Engineer: A lone tryptophan sits among the site's greasy residues on our target, a peptidase M41 domain-containing protein from a Chloroflexota bacterium.

The target is: MIKHPPSRRSTPEEVAFHEAGHVVVGHRLGLELVDVDVVPDSEGGYGHTNFRAPGWFRRQRPMDDRHRRFVEAVVTTFVAGSAAEARLSGFVNAEAGSFDLDAVAREWVLYLVPSSRAEERLKELGATVAAMVSDPANWAAIELVAETLLKQKRLSASEALGLAASAAAAGQP

The starting 76-residue minibinder is: MSKIRRIRREIRRKQRRVADQHGDGDWPFDMNDIEDLDIDEEEYEPLTEEELEEIKEEIERLEEELRRLEEEERRR

Modelled complex:
Amino acid sequence: MIKHPPSRRSTPEEVAFHEAGHVVVGHRLGLELVDVDVVPDSEGGYGHTNFRAPGWFRRQRPMDDRHRRFVEAVVTTFVAGSAAEARLSGFVNAEAGSFDLDAVAREWVLYLVPSSRAEERLKELGATVAAMVSDPANWAAIELVAETLLKQKRLSASEALGLAASAAAAGQP
Amino acid sequence: MSKIRRIRREIRRKQRRVADQHGDGDWPFDMNDIEDLDIDEEEYEPLTEEELEEIKEEIERLEEELRRLEEEERRR
């Protein structure tokens, strides 16, 4: 895991929103959630949002439509943690690079586009994620999942997705 | 990398190896650690039943150690 040093440590609330961003966006993009927690494993560390990887997936295998869709879902969901955290703070922090994808996300994008287009694709993904997080239904789901994580520390897939679904319905205009 | 994160990563790598042996294939990964999805399919000899059981037992031991360390971390 590559972690960018923030200007300060993430708070427990920021960690919870980071993980809730993974939960909600990953589910929307078709990833199968296993569970989520905000149990720290070191100072400044995030929690854990576990999804299932399909057994047919291999990064170095020829790219077909299902591989491409999985890669897109994974990298988009990866960015969503930082995007949810950034919206919670009230800042799109360009200096902290929260919408600039880290080196890991860049490597994943190279399965989708040539290296000459990688930066452009990363910015497109960041904008897509910002829009998803800004959607009122998605944000309501992220808030409820994050708030519940702060209290319960761990959620199963059925618990987290049930919360997300109920909150999303209430948040629709 | 903290000890807890290293243990979580090791558990996932072993779970992947078990899933590959059975051909069902799906395995869990942590979205905060997607580099673990970069593991190529290995051209290993199939595990014997004894080796498979040893890996499953090691997963159980690692999960126990993980729970202990996570509980200790929460109390800080």

Analyst: All structures and binding effects here are predictions, not experimental findings. The binder's strand pairs with target Phe51 and Ala53, and the following loop covers a hydrophobic patch reaching that tryptophan, Trp108.

Engineer: What's the binder mutation E42S likely to do to binding?

Analyst: Likely nothing. Neither glutamate nor serine makes lasting target contact from this loop position. The start remains our working design.

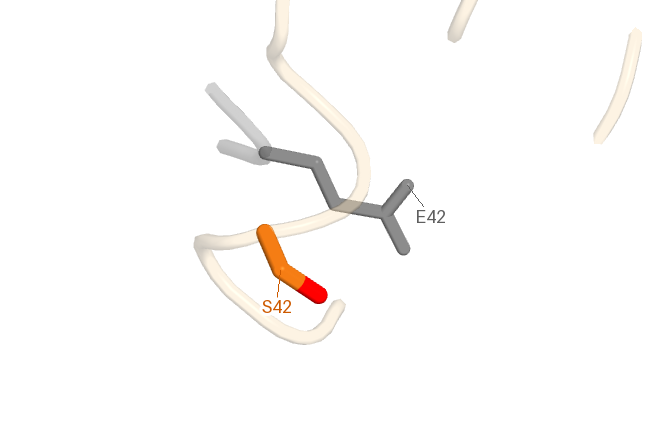
E42S has no target residue near enough to draw; close-ups show old side chains gray, new ones orange and target residues blue. The close-ups each come from a single predicted structure, whose polar contacts are dashed; only those that persist from model to model count as bonds in the text.

Engineer: Does binding survive R74L intact?

Analyst: Yes, and it's predicted to improve. In the binder's second helix, Arg74 has no steady partner, whereas leucine rests against target Val39 and Lys153, probably adding a hydrophobic anchor. We keep it.

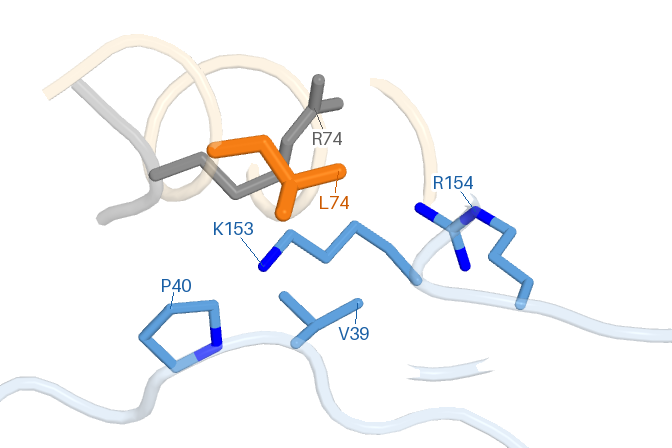
R74L with target Val39, Pro40, Lys153 and Arg154.

Engineer: Can you tell me whether M31Y improves or worsens binding?

Analyst: Worsens it, in the prediction. The binder's loop residue Met31 nestles among target His22, Phe51, Thr77 and Phe78, pairing backbones with Thr49. The tyrosine variant can't be placed reliably; perhaps its rigid, polar ring fits poorly.

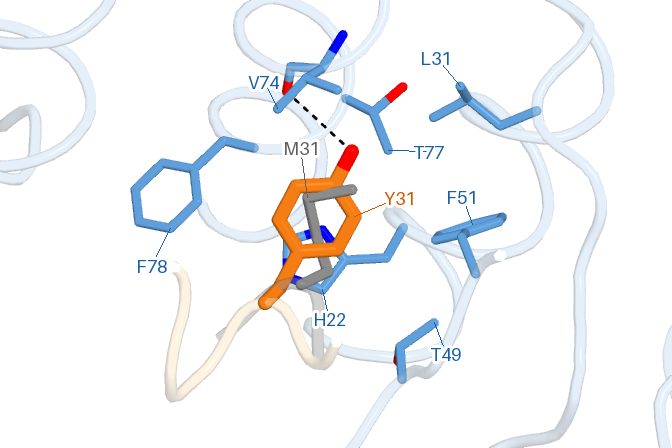
M31Y with target His22, Phe51, Thr77 and Phe78.

Engineer: Before I put I39V on the order sheet, does it hurt binding?

Analyst: No, it's expected to help. In the binder's loop, Ile39 only grazes target Phe57, while valine lies against target Arg58, which also gains a salt bridge to binder Asp20. The smaller side chain may let the loop settle. It carries forward.

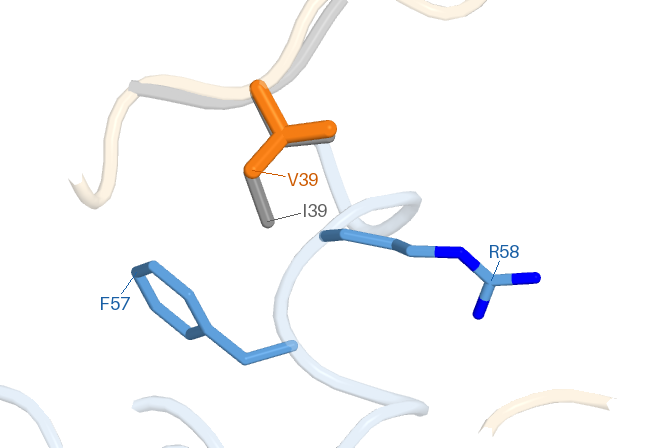
I39V with target Phe57 and Arg58.

Engineer: True or false: E35D strengthens binding.

Analyst: False; predicted binding is essentially unchanged. The loop glutamate brushes target Val104, and aspartate brushes Val104 and Trp108. Both seem peripheral, so Glu35 stays.

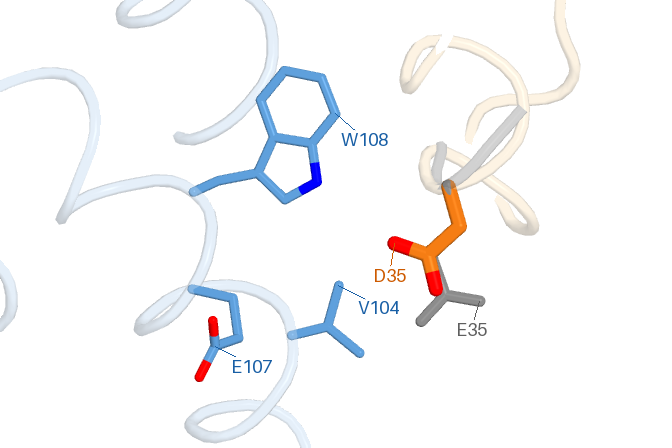
E35D with target Val104, Glu107 and Trp108.

Engineer: Does the P28Q variant outperform the working design?

Analyst: No, it's predicted to underperform. Pro28, in the binder's strand, skims target Val34, Phe51 and Arg52. Glutamine leans on Val34, but binder Ser2 loses its hydrogen bond to target Asp41. Proline's rigidity may help shape the strand.

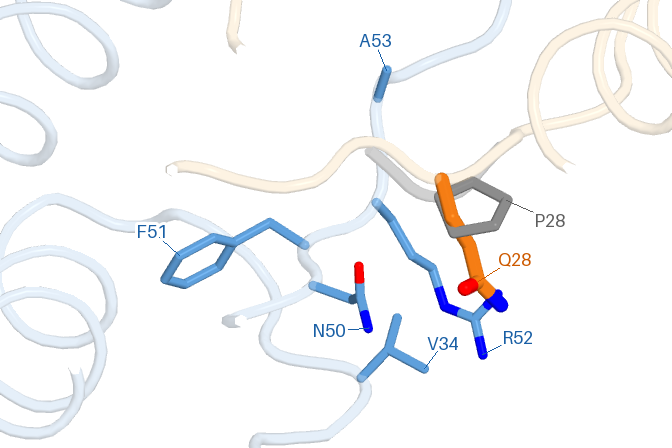
P28Q with target Val34, Phe51 and Arg52.

Engineer: What's R67E likely to do to binding?

Analyst: Likely diminish it. Arg67, in the binder's second helix, lies against target Arg154 despite their like charges. Glutamate forms no salt bridge and loses that contact, suggesting that opposite charge alone can't replace the packing.

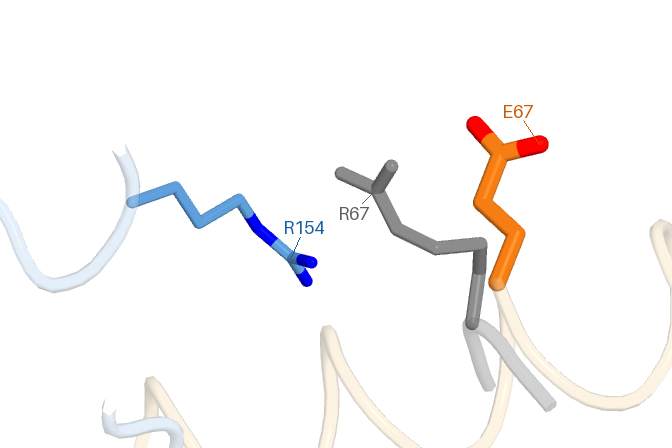
R67E with target Arg154.

Engineer: Does binding survive M31H intact?

Analyst: No, it's predicted to weaken sharply. Methionine's fit against target Phe51 and Phe78 gives way to an uncertain binding arrangement. As with tyrosine, I infer that a polar ring suits this largely hydrophobic pocket badly.

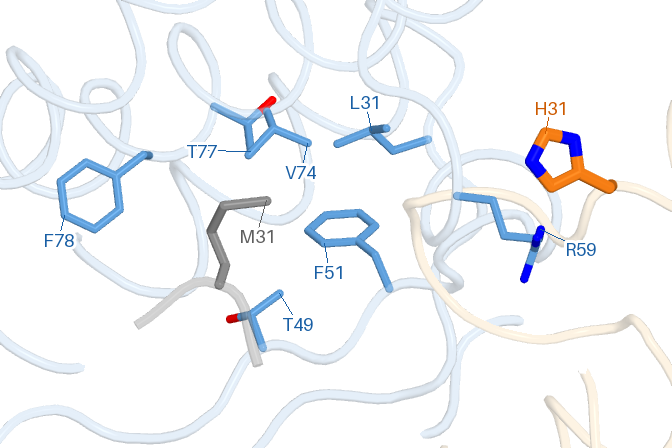
M31H, laid onto the earlier design's pose, with target Phe51, Val74, Thr77 and Phe78.

Engineer: Does S2K improve or worsen binding?

Analyst: Worsens it, as modelled. Ser2, at the binder's N-terminus, hydrogen-bonds to the backbone of target Asp41 and touches Glu43. Lysine hardly reaches Asp41, and new contacts from binder Met1 apparently don't compensate.

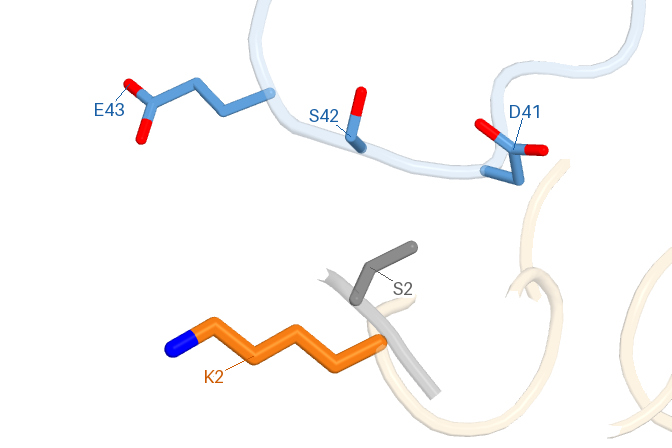
S2K with target Asp41, Ser42 and Glu43.

Engineer: Before I order R67Y, does it hurt binding?

Analyst: No, it's predicted to help. Tyrosine keeps arginine's packing against target Arg154 without the positive charge, plausibly relieving repulsion. Binder Glu71 also gains a salt bridge to Arg154, though binder Val39 leaves target Arg58. Tyr67 joins the working design.

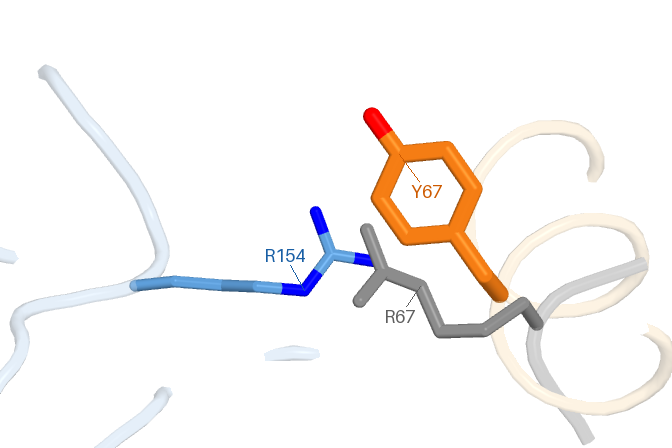
R67Y with target Arg154.

Engineer: True or false: R8E strengthens binding.

Analyst: False; computed binding gets far weaker. Arg8, in the binder's first helix, forms a salt bridge with target Asp37 and rests on His48. Glutamate holds neither, and Asp37 probably repels it.

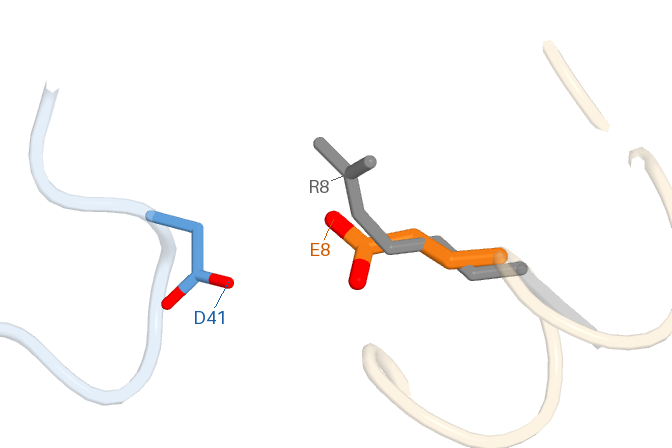
R8E, with the old binder laid onto the new pose, beside target Asp41.

Engineer: Does the E73K variant outperform the working design?

Analyst: No, they're expected to perform alike. Glu73, in the binder's second helix, grazes target Pro40 and Ser42, while lysine hydrogen-bonds to Pro40's backbone. That bond brings no evident benefit, so this step isn't kept.

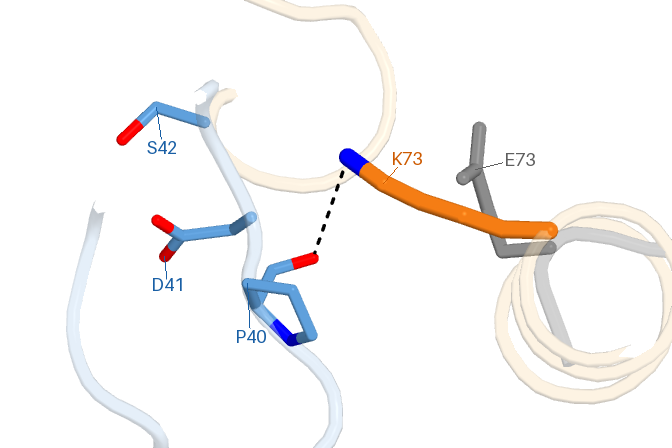
E73K with target Pro40, Asp41 and Ser42.

Engineer: What's R8N likely to do to binding?

Analyst: Likely diminish it. Asparagine stays against target His48 and hydrogen-bonds to it, but arginine's salt bridge to Asp37 is gone. A short, neutral polar group seems only a partial substitute.

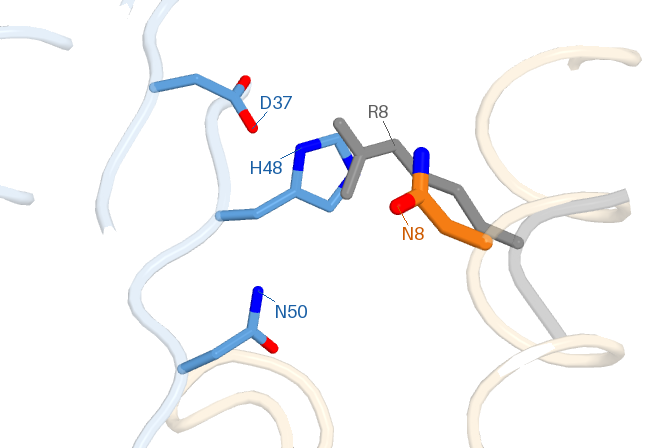
R8N with target Asp37, His48 and Asn50.

Engineer: Does binding survive P28E intact?

Analyst: No, predicted binding drops steeply. Like glutamine, glutamate trades proline's light contacts for packing against target Val34. Lost rigidity may again matter, but the contacts don't explain why glutamate fares so much worse.

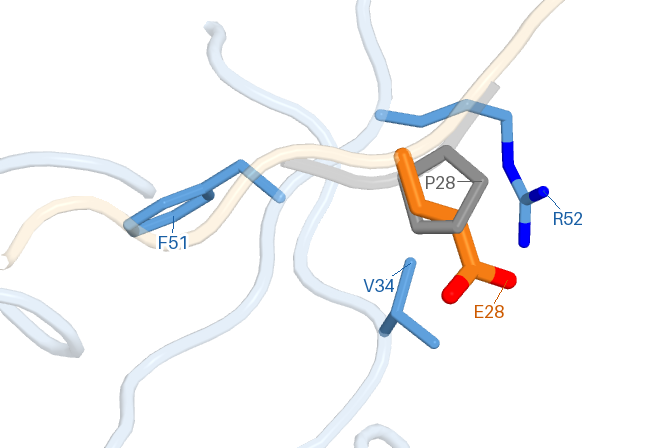
P28E with target Val34, Phe51 and Arg52.

Engineer: Can you tell me whether M31I improves or worsens binding?

Analyst: Improves it, in the prediction. Isoleucine retains methionine's pocket contacts and backbone pairing, and adds packing against target Thr49 and Val74. Neighbouring binder Asn32 gains a hydrogen bond to target His22. A compact, branched hydrophobe apparently fits where the polar rings don't. We keep it.

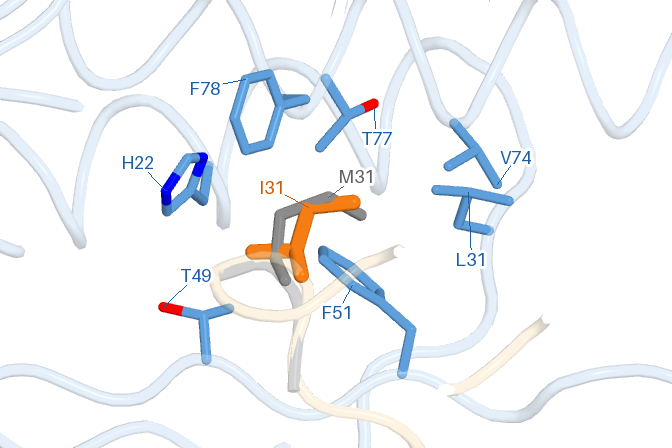
M31I with target His22, Thr49, Phe51, Val74 and Phe78.

Engineer: Before R8V goes on the order sheet, does it hurt binding?

Analyst: Yes, modelled binding suffers badly. Valine still touches target His48 but can't replace arginine's salt bridge with Asp37. Glutamate and asparagine lose that bridge too, which points to the positive charge as important.

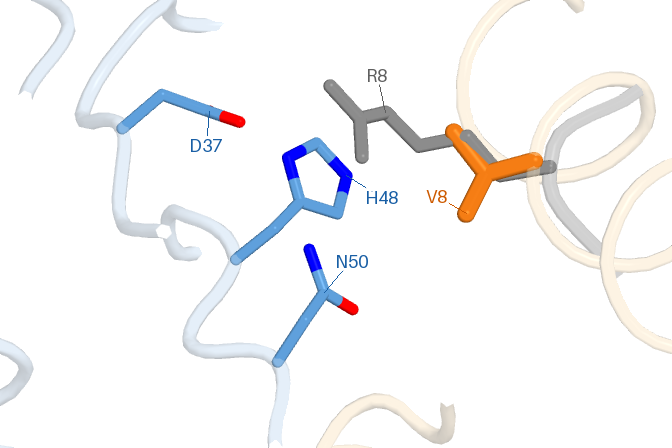
R8V with target Asp37, His48 and Asn50.

Engineer: Which design comes out best overall?

Analyst: The one carrying I39V/M31I/R67Y/R74L. It's predicted to bind far better than the start, with a confidently modelled interface.

Its sequence is: MSKIRRIRREIRRKQRRVADQHGDGDWPFDINDIEDLDVDEEEYEPLTEEELEEIKEEIERLEEELYRLEEEELRR

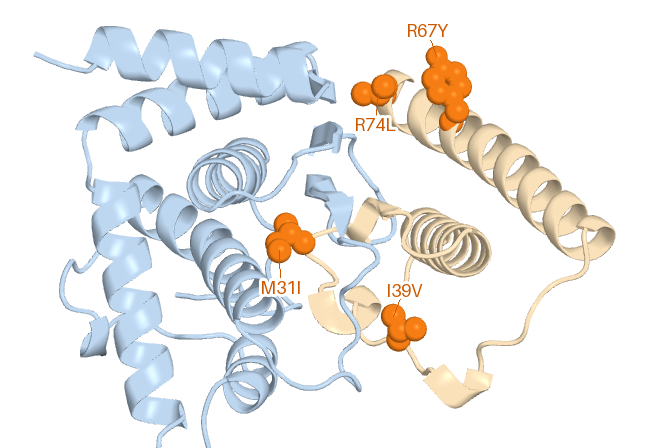
The whole final complex, target pale blue and binder pale orange, with the I39V/M31I/R67Y/R74L side chains as orange spheres.

Engineer: So what does this target want from a binder?

Analyst: The predictions favor backbone pairing beside a hydrophobic core. Binder Trp27, Phe29 and Ile31 pair with target Ala53, Phe51 and Thr49, and position 31 does best with a branched aliphatic side chain. Binder Ile34 and Leu37 cover target Val74 and Trp108, while binder Asp20 and Asp38 meet target Arg58 and Arg59, though no step tests those contacts.

Around that core, they favor binder Arg8 opposite target Asp37, an uncharged aromatic at 67 against target Arg154, and leucine at 74 against target Val39 and Lys153. The binder also does best with Ser2, Pro28 and a small valine at 39. They argue against polar rings at 31, giving up the positive charge at 8, glutamine or glutamate at 28, lysine at 2, and glutamate at 67.